# Substitutions in a nanobody directed against an ABM domain-containing protein

The target is an ABM domain-containing protein from Alphaproteobacteria: MSLSVFATIHPKPDCFDEARDAILGILDDTRAEAGCQHFTLHRNADSGTLHLTEIWDDQAAFDAHHAQAYTRAVFERYEHLLAAPVKLTFMHPLA

The starting binder is a nanobody of 124 residues: EVQVVESGGGLVQPGGSLRLSCAASGFSFSKGKGNMAWYRQAPGNQHERVAIILAFGVTDYRDSVKGRFTISRDNAKNTGYLQMNSLKSEDTAVYYCATIEADEGKPGKANYYWGQGTQVTVSS

Co-folded model of the target and the binder:
Amino acid sequence: MSLSVFATIHPKPDCFDEARDAILGILDDTRAEAGCQHFTLHRNADSGTLHLTEIWDDQAAFDAHHAQAYTRAVFERYEHLLAAPVKLTFMHPLA
Amino acid sequence: EVQVVESGGGLVQPGGSLRLSCAASGFSFSKGKGNMAWYRQAPGNQHERVAIILAFGVTDYRDSVKGRFTISRDNAKNTGYLQMNSLKSEDTAVYYCATIEADEGKPGKANYYWGQGTQVTVSS
Repeated sequence: MSLSVFATIHPKPDCFDEARDAILGILDDTRAEAGCQHFTLHRNADSGTLHLTEIWDDQAAFDAHHAQAYTRAVFERYEHLLAAPVKLTFMHPLA
Repeated sequence: EVQVVESGGGLVQPGGSLRLSCAASGFSFSKGKGNMAWYRQAPGNQHERVAIILAFGVTDYRDSVKGRFTISRDNAKNTGYLQMNSLKSEDTAVYYCATIEADEGKPGKANYYWGQGTQVTVSS
């Protein structure tokens, strides 16, 4: 069963561009992962919040993505860029 | 070689607390590694994931343990923890720690490195 993920990212004031660019820099690698069906970065329409919509083949595919060096490097940078920890919502499709 | 050893299990009364430890070797959490999870298996049940912590501190919990269990990690000690409060008889199980690493030869695959488990028994 596929795993859908909605991520919410809260950059500090003045860190929006850097937080955005950190994710943009891993788009090609992430989308090339065998278990990645969807991975798209959005900005919140009304705030300085970023969102990811993601679809993975399963939990193992998600775990593999988060074990990649390029993913870990983004979150290392995020320790200094975010006002709050990344929030992940895990979902399964109903239709 | 990655090795994982669990400890801290035991017998406790309902409402009690235990802290499980997961000591890892063969890699370092401080280099962006250290995605880890706690699983459990009770008699007659399948393995189920209890909690996961990602390298950057994002956590997720099985609904039945939310608010009672806390996963954490000490990168300097290469050790993860599961603090279990307000324990119930249904928490009785063997608890397993796993570390999760990318498969170097197969992008999109993960390797799970399991310990041998530690018994938690909640009984009056």

The site is largely helical, with two strand residues, L88 and F90, alongside. Initially, the binder's CDR2 lies against target F62, H66, F75, V86, L88 and F90, a mostly hydrophobic surface. CDR1 hydrogen-bonds to target H66 and R72, CDR3 meets target D63, A64, A67, Q68 and R72, and framework R49 reaches target Q59.

All structures and outcomes here are computed, and none rests on an affinity measurement. Numbering is sequential along each chain and follows no antibody scheme. Every substitution is in the binder, and each mutant is compared with its template, the best design so far.

## D60E/P107K

Predicted affinity for the target improves after D60E/P107K. Binder P107 has no stable contact, whereas the lysine forms a salt bridge with target D29, hydrogen-bonds to its backbone and lies against target E33 and Y70. Position 60 stays on target F90. A cation beside an acidic patch is a plausible source of the gain, although the substitutions are not tested separately. Both enter the template.

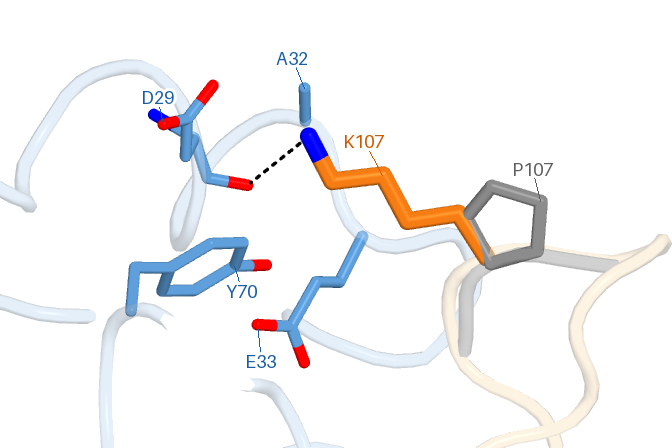
P107K beside target D29, A32, E33 and Y70, with the old side chain gray, the new one orange and target residues blue. Each close-up shows one of several predicted models, with close polar atoms joined by dashes; the discussion ignores those that don't recur across predictions.

## V58L/K106V

If V58L/K106V is introduced, binding is expected to improve. In the template, binder V58 rests on target F75 alone; the longer leucine also reaches target V86 and L88. Neither residue at position 106 holds a contact. Better filling of the hydrophobic surface is the likelier explanation, and both substitutions are kept.

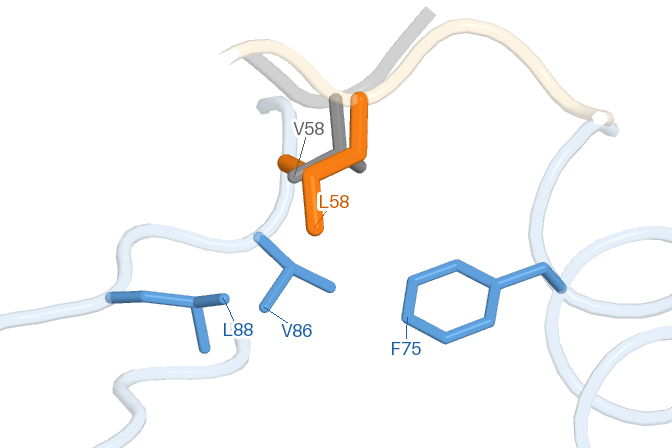
V58L with target F75, V86 and L88.

## E60V

The binder is altered by E60V, and its modelled grip on the target tightens. Valine, like glutamate, sits against target F90, and probably suits the ring better because it brings no charge to a nonpolar contact. Elsewhere, binder I52 replaces I100 against target D63, and binder K107 leaves target E33 and Y70. This mutant becomes the template.

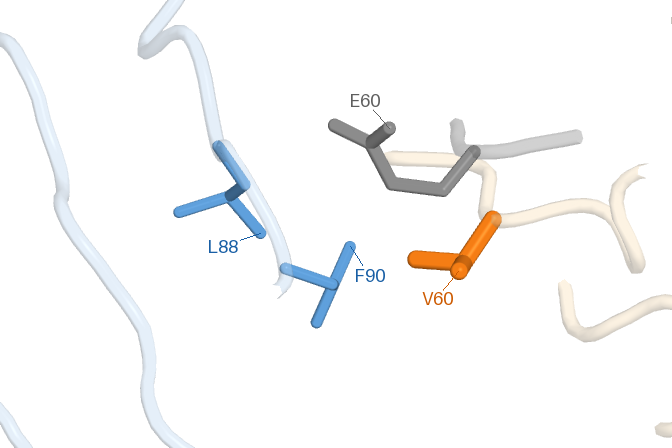
E60V with target L88 and F90.

## F56Y/K107P

F56Y/K107P renders the binder less potent in predicted binding. The tyrosine hydrogen-bonds to target H66 and keeps F75, but exchanges target E76 and E79 for R72. Proline removes the salt bridge to target D29, and binder L58 loses target F75. Either substitution could be responsible, and neither is kept.

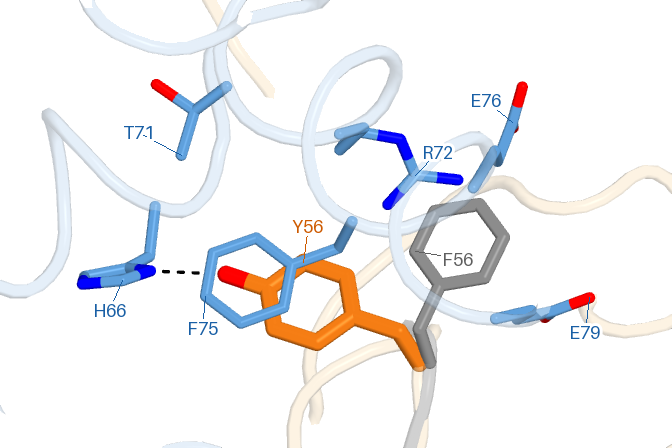
F56Y among target H66, R72, F75, E76 and E79.

## F56L/A102V

In computed binding, F56L/A102V is a large step backward from the template. There, binder F56 lies against target F75, E76 and E79, and binder A102 against target Q68. The mutant cannot be placed reliably on the target, so contacts cannot say which substitution is at fault. The template stands.

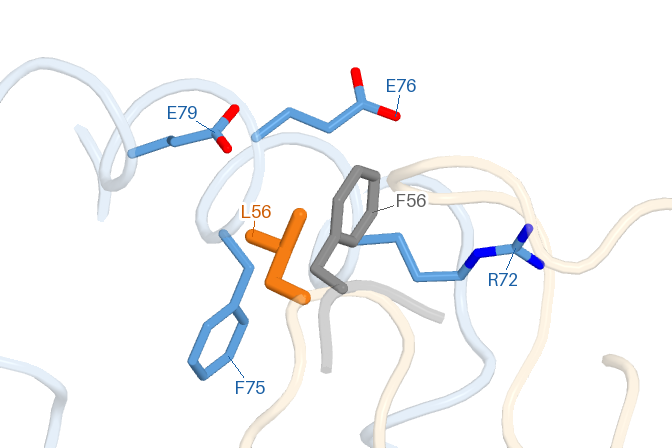
F56L with target R72, F75, E76 and E79.

## N35L

Predicted affinity is essentially unchanged after N35L. The asparagine's hydrogen bond to the backbone of target H66 gives way to leucine packing against target H66 and A67. The new contact may roughly repay the lost bond. The template retains N35.

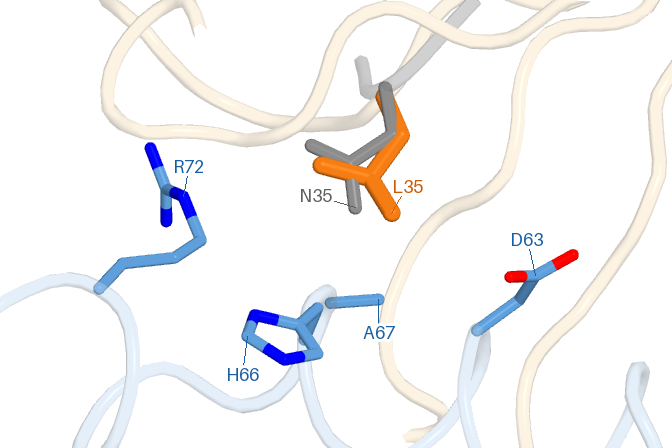
N35L with target D63, H66, A67 and R72.

## L54N/K107R

With L54N/K107R, binding is expected to weaken. Binder L54 rests on target H66, while the asparagine only grazes target F75. Arginine preserves the salt bridge to target D29, so the loss of hydrophobic packing at position 54 seems the likelier cause, though contacts around target D63 also rearrange. The pair is discarded.

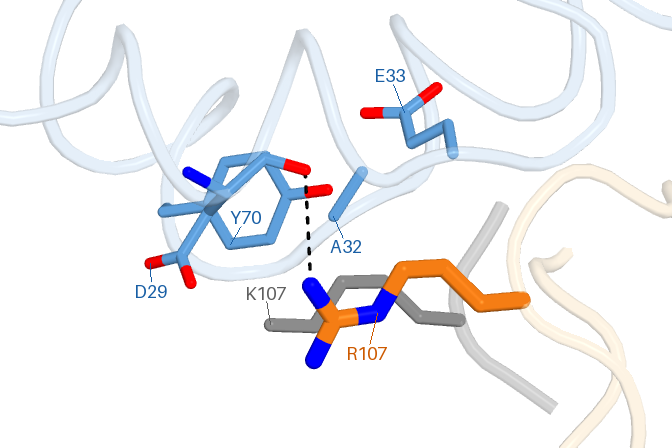
K107R with target D29, A32, E33 and Y70.

## G32W/Y112F

G32W/Y112F loosens the binder's modelled grip. Neither glycine nor tryptophan at position 32 engages the target consistently, and removing the hydroxyl of binder Y112 ends only a marginal contact with target A60 and D63. These contacts explain little of the loss. The template is unchanged.

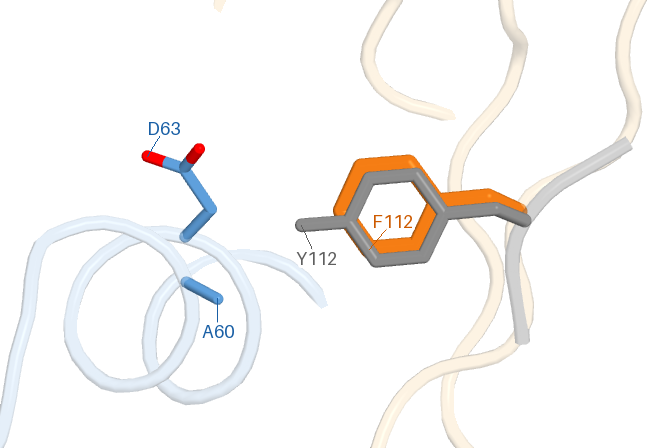
Y112F with target A60 and D63.

## F56Y/L58V

F56Y/L58V is predicted to make the binder far less potent at binding. The tyrosine again hydrogen-bonds to target H66 and gives up target E76 and E79. Valine at position 58 loses target F75 and scarcely reaches L88. Disturbing two neighbours on the same hydrophobic surface may account for the size of the loss, and neither substitution is retained.

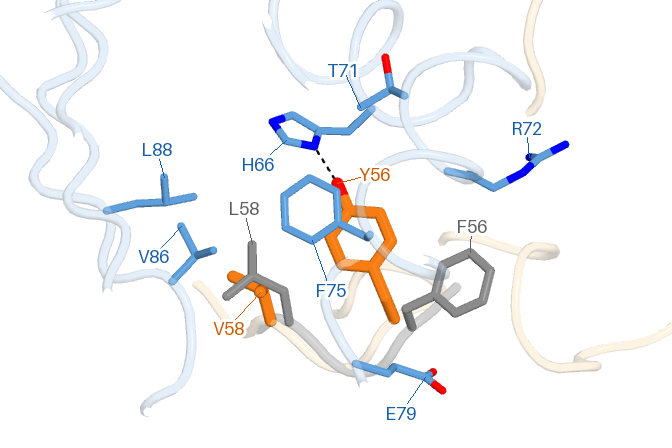
F56Y/L58V with target H66, R72, F75, E79, V86 and L88.

## F56H/G108Y

For predicted binding, F56H/G108Y is a step backward. Histidine, like tyrosine at position 56, bonds to target H66 and keeps F75 while losing E76 and E79. Binder Y108 replaces the glycine's glancing contacts with hydrogen bonds to target D29 and Q68 and packing on target D29, A32, E33 and Y70, but binder K107 ceases to pack against D29. The added contacts do not make a better design, and the template stays.

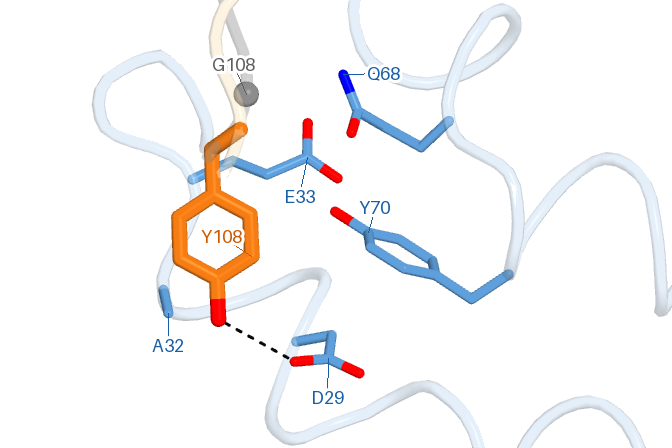
G108Y with target D29, A32, E33, Q68 and Y70.

## I52H/A102T

Computed affinity is reduced after I52H/A102T. Binder I52 sits against target D63, whereas histidine merely brushes it and target Q59, F62 and F90. Threonine at position 102 keeps target Q68 and adds A67, while binder R49 loses its hydrogen bond to target Q59. Looser packing around position 52 may outweigh the added contact. Neither substitution is adopted.

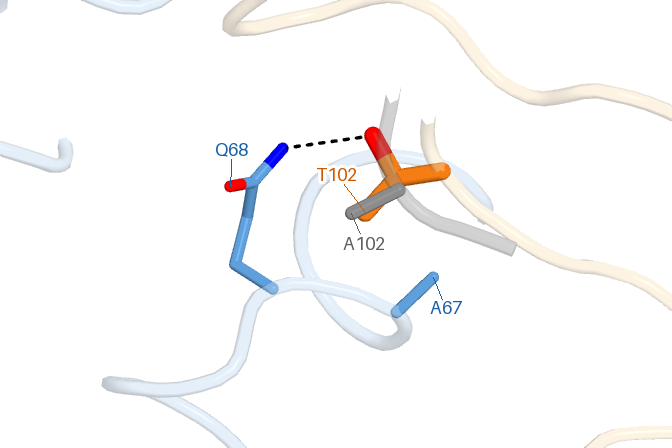
A102T with target A67 and Q68.

## G34Q/F56L

If G34Q/F56L is introduced, binding is predicted to improve. Leucine keeps target F75 and E79 and trades E76 for Y78, plausibly a better partner for an aliphatic side chain. Position 34 only skims target R72 before and after. Binder R49 gains packing on target D63 and binder K109 a backbone hydrogen bond to target Q68, although binder R73 approaches the like-charged target R72.

The contrast with F56L/A102V suggests that A102V is harmful, that G34Q helps, or both. G34Q and F56L join the template.

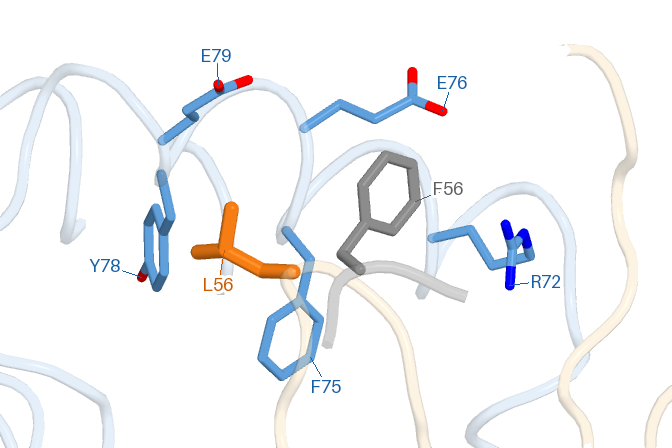
F56L with target R72, F75, E76, Y78 and E79.

## N35I/I52M

The binder is altered by N35I/I52M, and its predicted grip is greatly loosened. Binder N35 now hydrogen-bonds to both target R72 and the backbone of target H66; isoleucine replaces these bonds with packing on H66 and A67. Methionine stays on target D63, while binder L56 loses target Y78. Since N35L is tolerated in an earlier template, lost polarity may not be the whole cause; isoleucine's branching or the methionine could contribute. The template is kept.

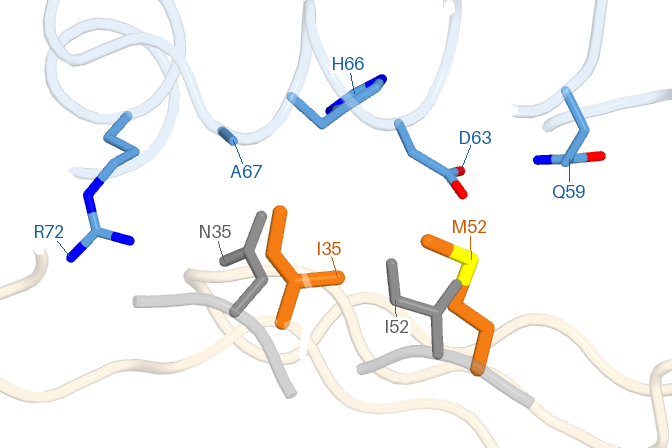
N35I/I52M with target Q59, D63, H66, A67 and R72.

## L56E/G108S

L56E/G108S renders the binder much less potent in modelled binding. In the template, binder L56 meets target F75, Y78 and E79, and the backbone of binder G108 bonds to target Q68. No dependable complex emerges for the mutant. A carboxylate beside aromatic rings and target E79 would probably be unfavourable, but the serine may also matter. Both are dropped.

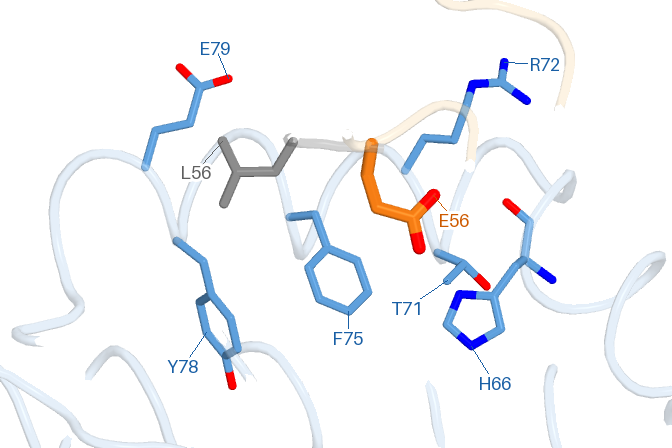
L56E with target H66, R72, F75, Y78 and E79.

## Y112V

In predicted binding, Y112V falls far behind the template and is not kept. The tyrosine has only slight contact with target A60 and D63, valine has none that persists, and binder L56 loses target Y78. These changes hardly explain so large an effect. The aromatic ring may support the conformation of CDR3.

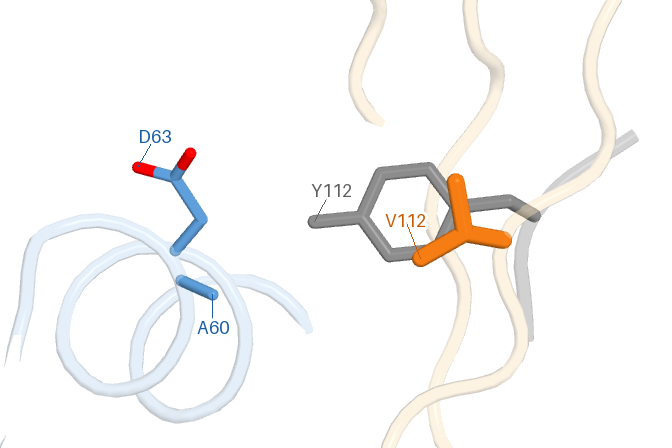
Y112V with target A60 and D63.

## L56Y/V60D

Predicted affinity drops sharply after L56Y/V60D. Tyrosine bonds to target H66 and lies against R72 and F75, abandoning target Y78 and E79. Aspartate still touches target F90 but returns a charge to that contact, and binder N35 loses its bond to target R72. Both substitutions plausibly contribute, and the template stands.

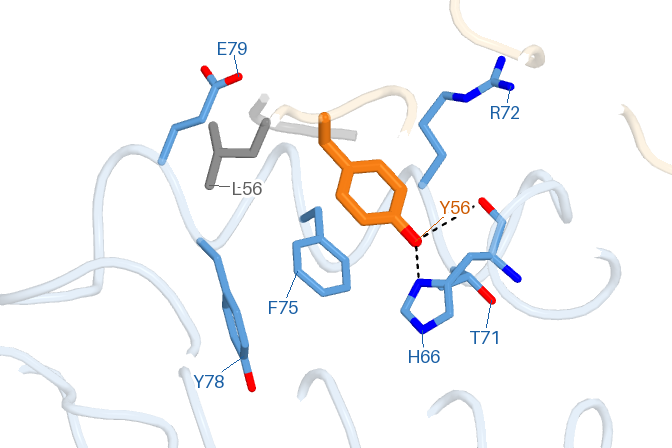
L56Y with target H66, R72, F75, Y78 and E79.

## G32N/N35V

Introducing G32N/N35V is expected to weaken binding. Position 32 loses a faint contact with target R72. Valine at position 35 forfeits the hydrogen bonds to target H66 and R72 and only grazes H66 and A67, perhaps being too short to compensate as leucine appears to. The pair is not carried forward.

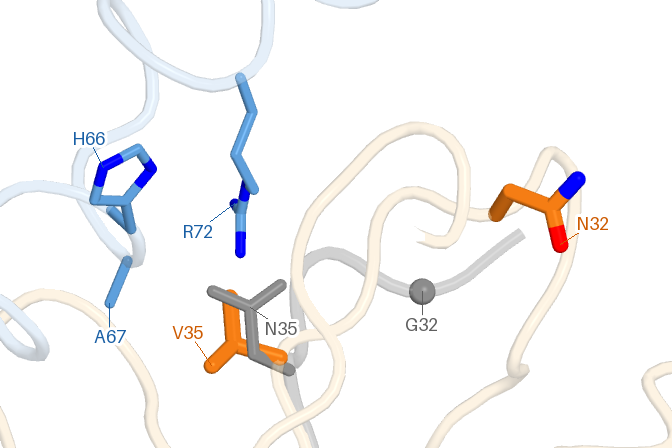
G32N/N35V with target H66, A67 and R72.

## N35Q/A110W

N35Q/A110W greatly loosens the computed grip. Glutamine lengthens the side chain that bonds to target H66 and R72, and tryptophan replaces a small alanine resting on target A64. Crowding is a reasonable guess, but the mutant's placement is too uncertain to confirm it. The template remains.

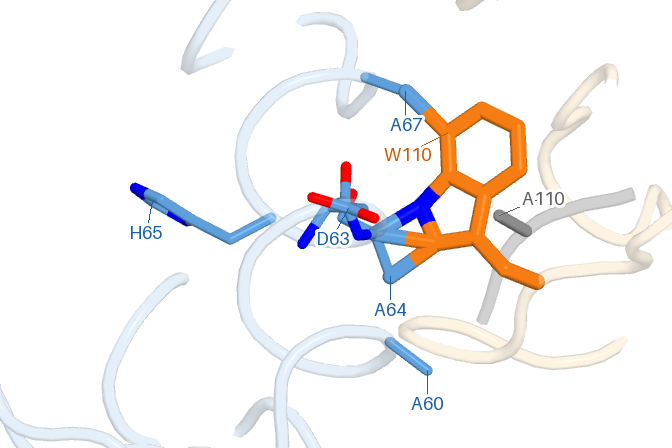
A110W with target A60, D63, A64, H65 and A67.

## G32N/L56Y

G32N/L56Y leaves the binder far less potent in predicted binding. Binder N32 gains a backbone hydrogen bond to target R72, while tyrosine once more exchanges target Y78 and E79 for H66 and R72. Binder A55 also loses target F75. The recurring shift points to the tyrosine, although it is never tested alone. Neither substitution is kept.

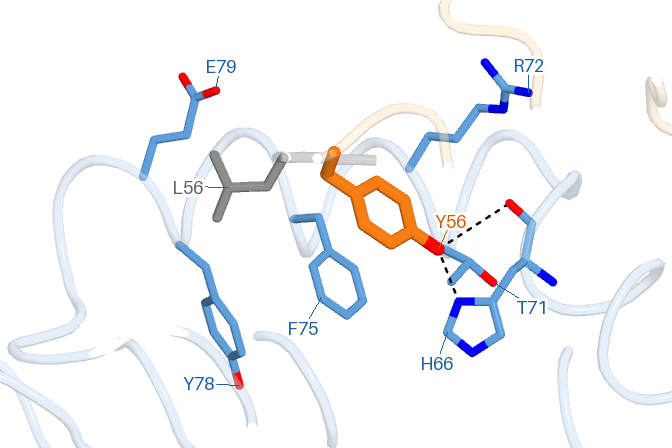
L56Y among target H66, T71, R72, F75, Y78 and E79.

## The final design and the preferences of the site

The best design carries G34Q/F56L/V58L/D60V/K106V/P107K. It is predicted to bind far better than the starting nanobody, and its interface is modelled with confidence.

Its sequence is: EVQVVESGGGLVQPGGSLRLSCAASGFSFSKGKQNMAWYRQAPGNQHERVAIILALGLTVYRDSVKGRFTISRDNAKNTGYLQMNSLKSEDTAVYYCATIEADEGVKGKANYYWGQGTQVTVSS

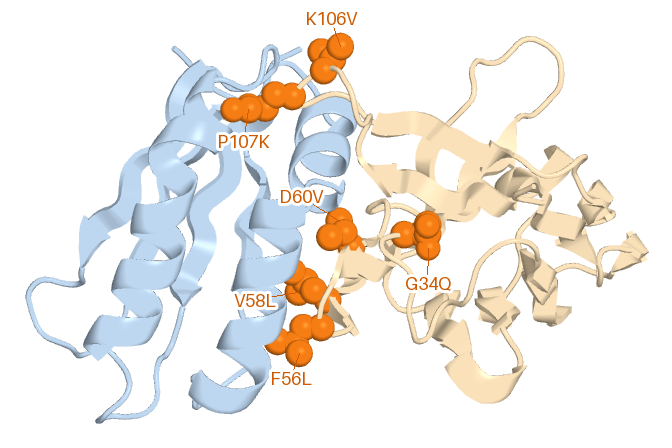
The final complex, with the target pale blue, the binder pale orange and side chains that differ from the start as orange spheres.

The predictions favour an aliphatic CDR2 against the target's aromatic and hydrophobic residues: binder L54 on target F62 and H66, binder L56 on target F75 and Y78, binder L58 on target F75 and L88, and binder V60 on target F90. Only the valine's benefit is shown by a single substitution.

Around this core they favour complementary polar groups, with a positive side chain at binder position 107 for target D29, binder R49 for target Q59 and D63, and CDR3 backbone hydrogen bonds to target Q68. Asparagine at binder position 35 suits target H66 and R72, though leucine does about as well in an earlier template. Binder Y112 is worth retaining despite its slight contact.

The predictions disfavour valine at binder position 112 and an acid at 60. On the weaker evidence of paired substitutions, they also argue against tyrosine, histidine or glutamate at 56, polar replacements at 52 and 54, β-branched residues at 35, and enlarging the binder's small A102, G108 and A110.